# Substitutions in a nanobody against a RelE/StbE toxin

The target is a RelE/StbE replicon stabilization toxin: MIWIIVTKDEFERQFRDLTRKDKPLAERLAKAILKLEDNPYLGKPLSYDLSGLWSLRVGKYRIIYEINENEKKVILRAVSHRKKSY

The starting binder is a nanobody (VHH): EVQLVESGGGLVQPGGSLTLSCAASGFTLSSYDMAWYRQAPGKKRELVAGVSSGGRTQYMDSVKGRFTISRDNAKNSVYLQMNSLRAEDTAVYYCAAWLYHRGGLSDEYWGQGTLVTVSS

Folding the sequences together gives this model.
């Protein structure tokens, strides 16, 4: 089953800011995103509550995303340094 | 201007067939993943069938064996052949296109929808 990757504005800005001068990081993040295309349940749910958000660790960083099972979409919402996250 | 325009919806009897078409303009769909979605009244929109830019297809379980998605890059179009239609297939059907760029961006385009009603 292949999932459709959709990016949101916040993710796009953060991805650009993190990877502008760090091509190896851009490659690591892109590879991680491809894994989510195959199986978005590889990450961990952030909390039981309201958000329905998931997290995938990529080294010092994490990708925050939503899973829409009905539309088969993985919605990339944020990418940031793990220690700075909420 | 980017557009996806669906056509081919209508009223059909159970067991009947219908072909939906989706014509793209303003972009070349060859690099895009294409899909048909549907939304019945009071229900969430769901993926019906998809075809990747490389030609790989996927189907929701309930339409497998009955529906066939195809793309024709020369005509900049995507089709959904629907056979053995059932009342549960009644919905507005949407054509959609995506391209995920490795720079962390995605394009997402949607058509206006075409209504399919399966009723005696």
């Amino acid at each position: 089953m292949i999932w459709i990757i959709v990016t949101k504005d916040e993710f796009e800005r953060q991805f650009r800011d993190l990877t502008r001068k760090d091509k190896p990081l851009a490659e690591r993040l892109a590879k991680a995103i491809l894994k989510l295309e195959d199986n978005p349940y590889l990450g961990k749910p952030l909390s039981y509550d309201l958000s329905g958000l998931w997290s995938l660790r990529v080294g010092k960083y994490r990708i925050i995303y939503e899973i829409n099972e009905n539309e088969k979409k993985v919605i990339l919402r944020a990418v940031s340094h793990r220690k700075k996250s909420y | 201007e980017v557009q996806l325009v669906e056509s081919g919806g209508g009223l059909v009897q159970p067991g009947g067939s219908l072909t939906l078409s989706c014509a793209a303009s303003g972009f070349t769909l060859s690099s895009y993943d294409m899909a048909w979605y549907r939304q019945a009244p009071g229900k969430k929109r769901e993926l019906v069938a998809g075809v990747s830019s490389g030609g790989r297809t996927q189907y929701m379980d309930s339409v497998k064996g009955r529906f066939t998605i195809s793309r024709d890059n020369a005509k900049n179009s995507v089709y959904l052949q629907m056979n053995s239609l059932r009342a549960e297939d009644t919905a507005v059907y949407y054509c959609a296109a995506w391209l995920y760029h490795r720079g962390g961006l995605s394009d997402e385009y949607w058509g206006q929808g075409t209504l399919v009603t399966v009723s005696s």

The site combines the toxin's strand residues I4 to T7, K72 and K73 with helix residues such as E12 and I33 and loop residues M1, I2, N70 and E71. The nanobody meets it with its framework and two binding loops, CDR2 and CDR3. Numbering runs sequentially along each chain, not by an antibody scheme.

All structures here are predicted, and all outcomes are computed from their interfaces rather than measured. Each design is compared with the parent sequence, the best one so far.

## Y to F at position 100

Y100 in CDR3 rests against the toxin's I5, T7 and I33. What happens when its ring loses the hydroxyl?

The design outperforms the start in silico and becomes the parent sequence. F100 keeps those contacts and adds the toxin's A30 and L34, while the binder's R56 gains a salt bridge to target D38. This largely nonpolar patch probably suits a ring with no polar group to bury.

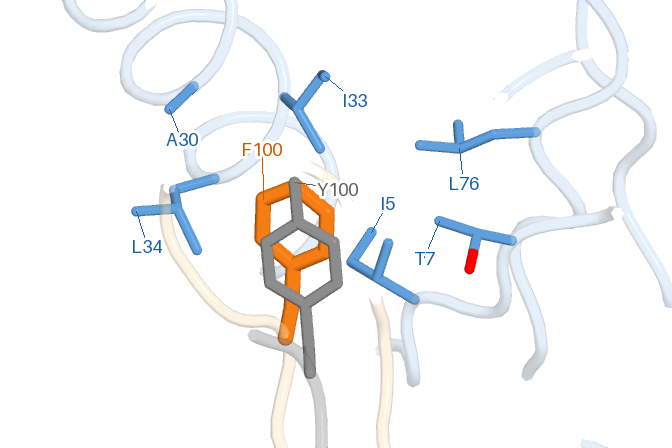
Y (gray) to F (orange) at position 100, with target residues including I5, A30, I33 and L34 in blue. In every panel, a dashed line is a polar contact in that particular model; the description keeps to bonds found in a majority of the models.

## S to Y at position 106

S106 in CDR3 hydrogen-bonds to the toxin's T7 through both backbone and side chain. How does tyrosine fare here?

It is strongly disfavored by the calculation, and serine stays. No reliable binding pose emerges, possibly because the ring cannot fit so close to the target strand.

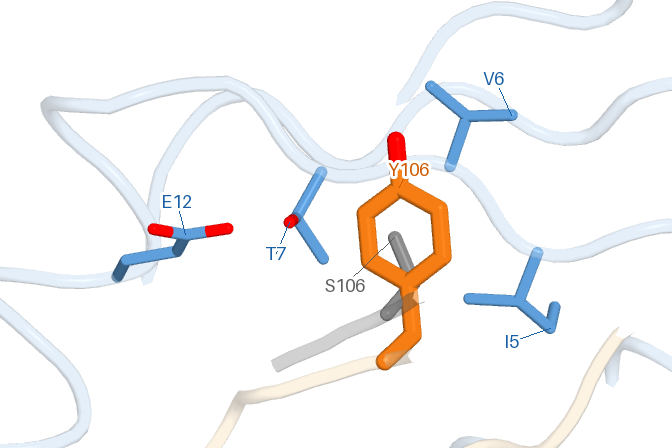
S to Y at position 106, with target I5, V6, T7 and E12.

## W to F at position 98

The binder's W98 lies against the toxin's I4 and K73. Does a smaller aromatic ring make a difference?

This design is predicted to bind much more tightly, and the substitution is carried forward. F98 keeps both partners and also reaches target V6, as the binder's S106 now does. A single ring may let CDR3 settle closer to the strand.

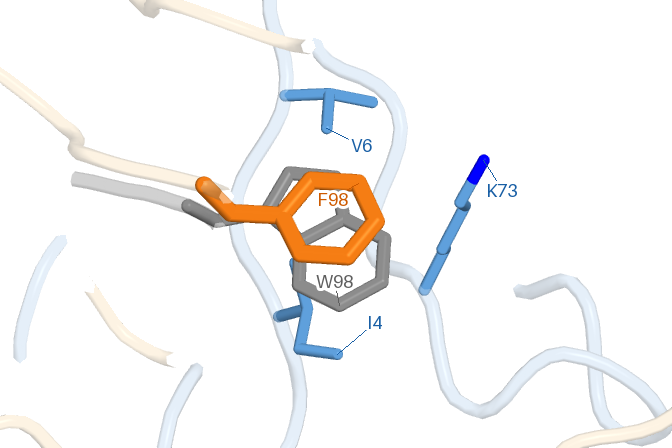
W to F at position 98, with target I4, V6 and K73.

## R to V at position 56

R56 in CDR2 touches the toxin's I2 and pairs with its D38. What does a short, uncharged valine do?

The two designs are about level by the score, so the parent sequence stands. V56 still touches I2 but cannot form the salt bridge, which suggests that the charge pair contributes little.

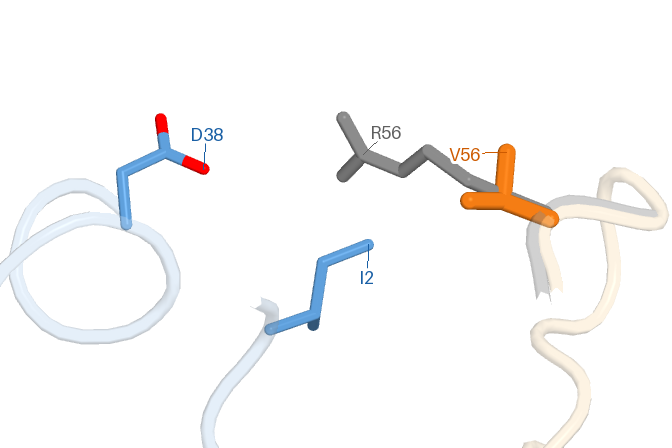
R to V at position 56, with target I2 and D38.

## G to N at position 104

G104 in CDR3 only grazes the toxin's T7, F11, E12 and F15. What comes of adding an asparagine side chain?

The design underperforms badly in silico and is set aside. With no dependable pose, the cause is uncertain: there may be no room for a side chain, or the loop may need a backbone shape that glycine adopts more easily.

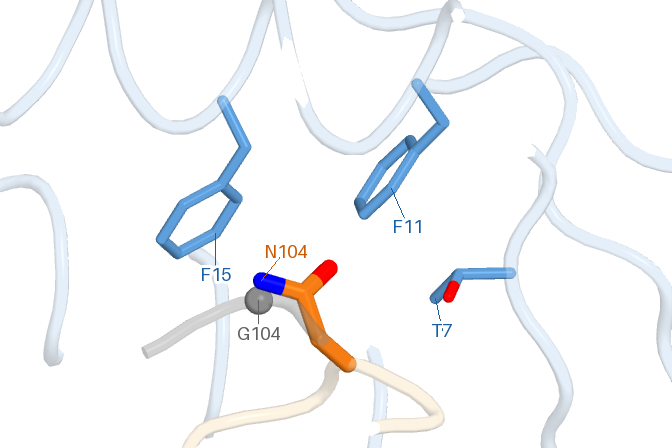
G to N at position 104, overlaid on the parent's pose, with target T7, F11 and F15.

## Q to R at position 58

Q58 in CDR2 contacts the toxin's M1 and I2 and hydrogen-bonds to the I2 backbone. How does arginine compare?

It is far inferior by the score, and glutamine remains. The binder cannot be placed with confidence. A longer, positive side chain may be a poor match for the toxin's N-terminal region.

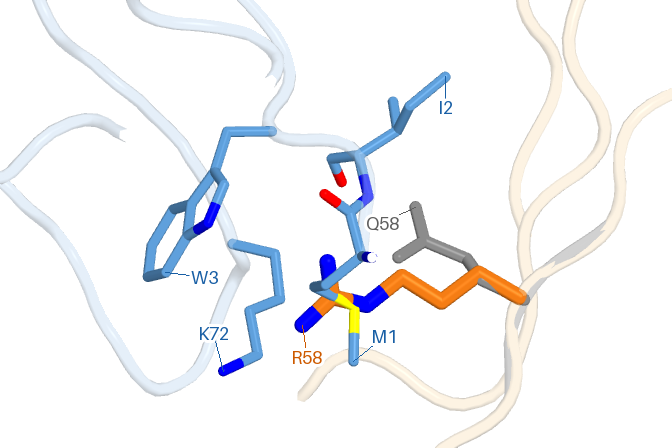
Q to R at position 58, overlaid on the parent's pose, with target M1, I2, W3 and K72.

## S to L at position 106

The binder's S106 now touches target V6 as well as bonding to T7. Does nonpolar leucine suit this spot?

The design is predicted to bind much more weakly and is dropped. It yields no trustworthy pose. As with tyrosine, bulk may push the loop away from the strand.

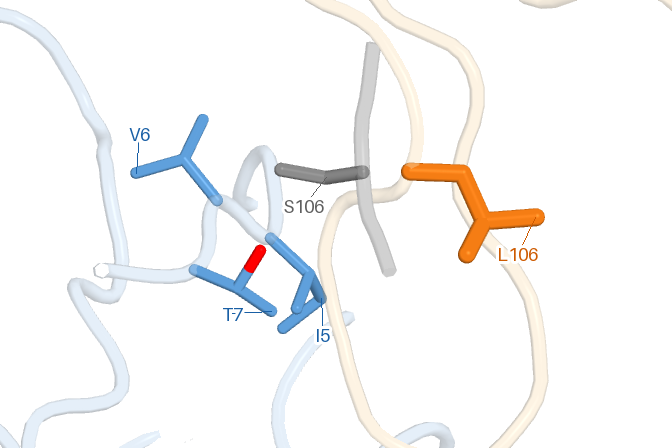
S to L at position 106, overlaid on the parent's pose, with target I5, V6 and T7.

## R to I at position 102

R102 in CDR3 forms a salt bridge with the toxin's E27 and leans on its A30. What changes with isoleucine?

The calculation disfavors it, so arginine is kept. I102 only brushes target F15 and A30, and the binder's R56 and Q58 also lose contacts. Isoleucine probably lacks the reach and charge to engage this surface.

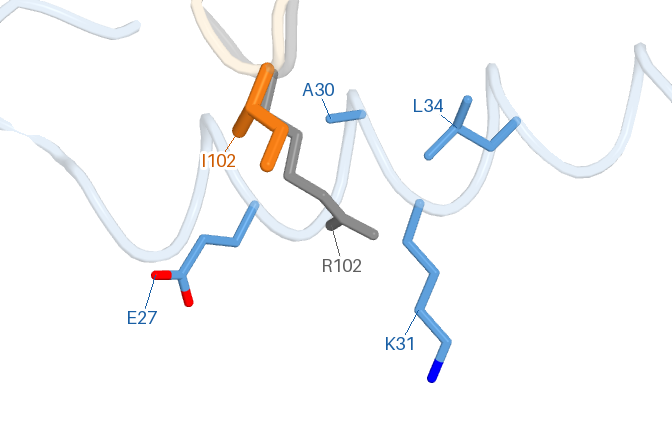
R to I at position 102, with target E27, A30, K31 and L34.

## S to G at position 106

The binder's S106 sits against target V6 and bonds to T7. What if its side chain is removed altogether?

Predicted binding is essentially unchanged, and the parent sequence keeps serine. G106 makes backbone hydrogen bonds to the toxin's T7 and E12, while the binder's F100 picks up target L76. The backbone seems to matter more here than the hydroxyl.

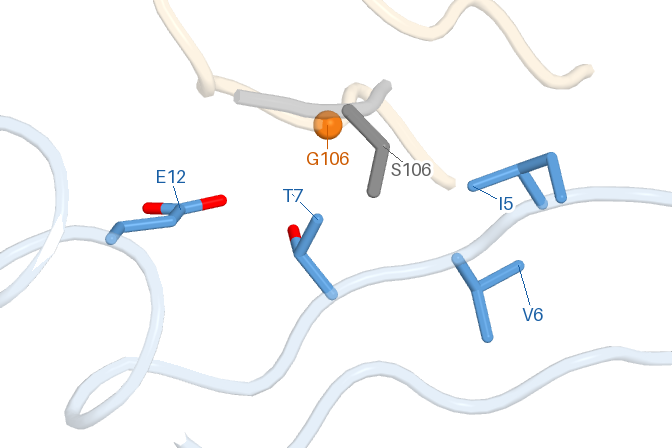
S to G at position 106, with target I5, V6, T7 and E12.

## S to Q at position 106

Serine at binder position 106 hydrogen-bonds to target T7, beside V6. Can glutamine, also polar, take its place?

It underperforms by a wide margin in silico and is not kept. No convincing pose is found. Since glycine is tolerated and tyrosine, leucine and glutamine are not, size is a likelier obstacle than polarity.

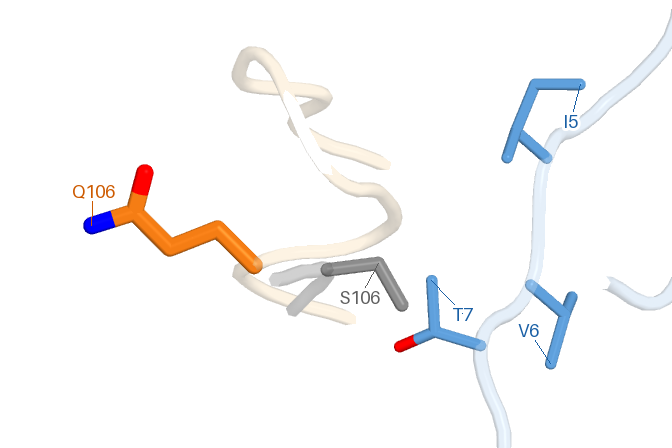
S to Q at position 106, with target I5, V6 and T7.

## L to Y at position 105

L105 in CDR3 lies against the toxin's E12. What does tyrosine do in its place?

The design is superior by the score and becomes the parent sequence. Y105 touches the same residue, and the salt bridge from binder R56 to target D38 disappears, so the contacts do not explain the gain. A ring with a polar tip may simply be a better neighbor for glutamate.

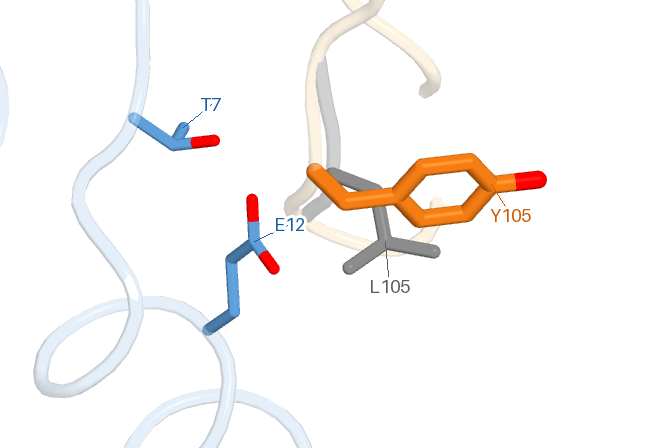
L to Y at position 105, with target T7 and E12.

## S to T at position 106

The binder's S106 still meets target V6 and T7. Does threonine's extra methyl group matter?

The calculation has no real preference, and serine stays. T106 retains the V6 contact and a backbone bond to T7, trading the other T7 bonds for one to the backbone of target I5. Threonine is apparently small enough to fit.

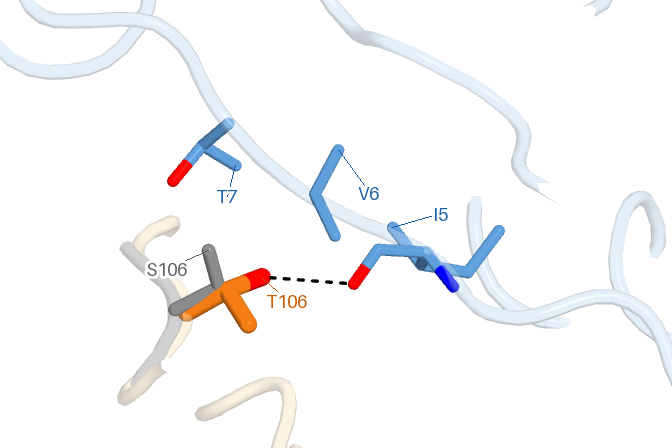
S to T at position 106, with target I5, V6 and T7.

## R to H at position 56

In the current parent sequence, R56 touches only the toxin's I2. How does histidine fare?

It performs about equally in silico and is not adopted. H56 makes no consistent contact with the target. Together with the valine result, this suggests that the position contributes little.

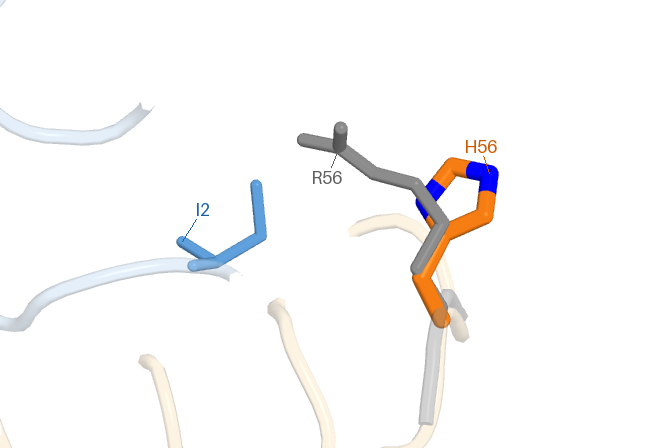
R to H at position 56, with target I2.

## F to W at position 98

The binder's F98 contacts target I4, V6 and K73. What happens if tryptophan returns, now that Y105 is present?

The design is predicted to bind far more weakly, so F98 stays. W98 keeps I4 and K73, but both it and the binder's S106 lose V6. This mirrors the earlier substitution and supports the idea that the smaller ring fits the strand more closely.

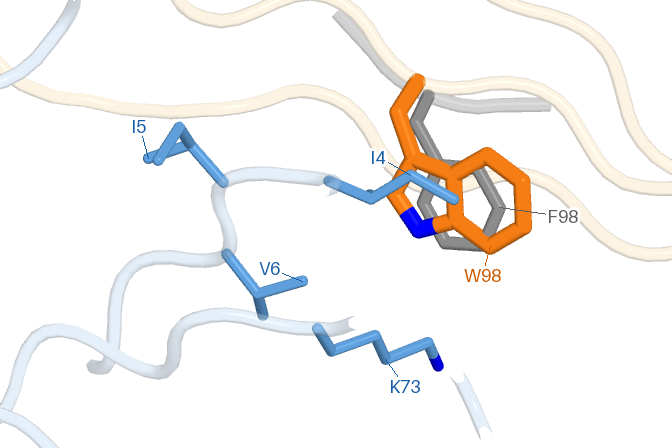
F to W at position 98, with target I4, I5, V6 and K73.

## H to R at position 101

H101 in CDR3 has no persistent contact with the toxin. Does arginine change anything?

The design is inferior by the score, and histidine is retained. R101 finds no steady partner either, while its neighbor R102 loses contact with target A30. The effect is probably indirect, perhaps because adjacent positive charges shift the loop.

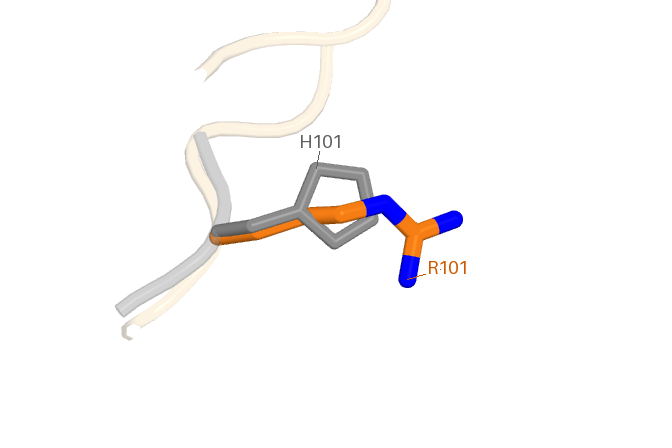
H to R at position 101, with no target residue close enough to draw.

## Q to D at position 58

The binder's Q58 now makes just a hydrogen bond to the backbone of target I2. What about a shorter, negative aspartate?

It roughly ties with the parent sequence by the score, so glutamine remains. D58 gives up that bond and touches target M1. The bond therefore looks dispensable, and arginine's penalty more likely comes from its length or positive charge.

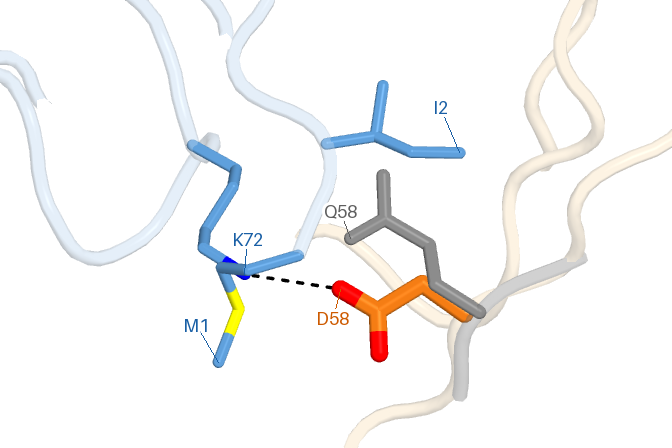
Q to D at position 58, with target M1, I2 and K72.

## The best design

The top-ranked sequence is: EVQLVESGGGLVQPGGSLTLSCAASGFTLSSYDMAWYRQAPGKKRELVAGVSSGGRTQYMDSVKGRFTISRDNAKNSVYLQMNSLRAEDTAVYYCAAFLFHRGGYSDEYWGQGTLVTVSS

It carries W to F at position 98, Y to F at position 100 and L to Y at position 105. Its interface is modelled with confidence, and it is predicted to bind much more tightly than the start.

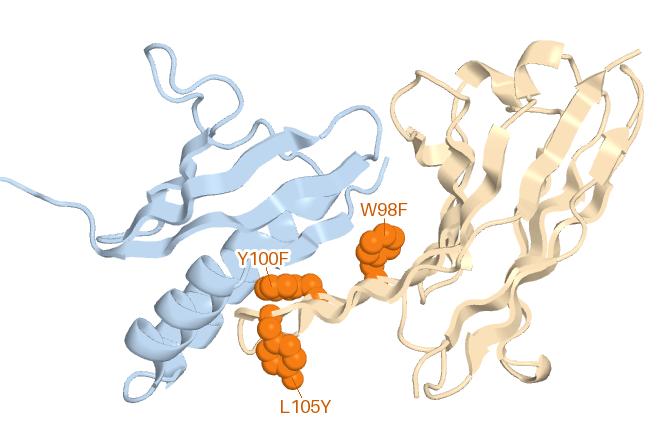
The final complex, with the target in pale blue, the binder in pale orange and the substituted side chains as orange spheres.

## What this target wants from a binder

The predictions favor a CDR3 that fits closely along the toxin's I4 to T7 strand. Phenylalanine is preferred over tryptophan at binder position 98, beside target V6, and over tyrosine at 100, facing target I5, I33 and L34. Tyrosine is favored over leucine at 105, and arginine over isoleucine at 102.

The modelled interface also includes framework contacts that no substitution tests. Binder Y37, R45, E46 and L47 meet target N70 to K72, while E108 in CDR3 pairs with target K73.

The calculations favor keeping glycine at binder position 104 and a small residue (serine, glycine or threonine) at 106, where the backbone bonds to target T7. Position 56 tolerates valine or histidine, and 58 tolerates aspartate. The predictions argue against larger side chains at 106, asparagine at 104, and arginine at 58 or 101.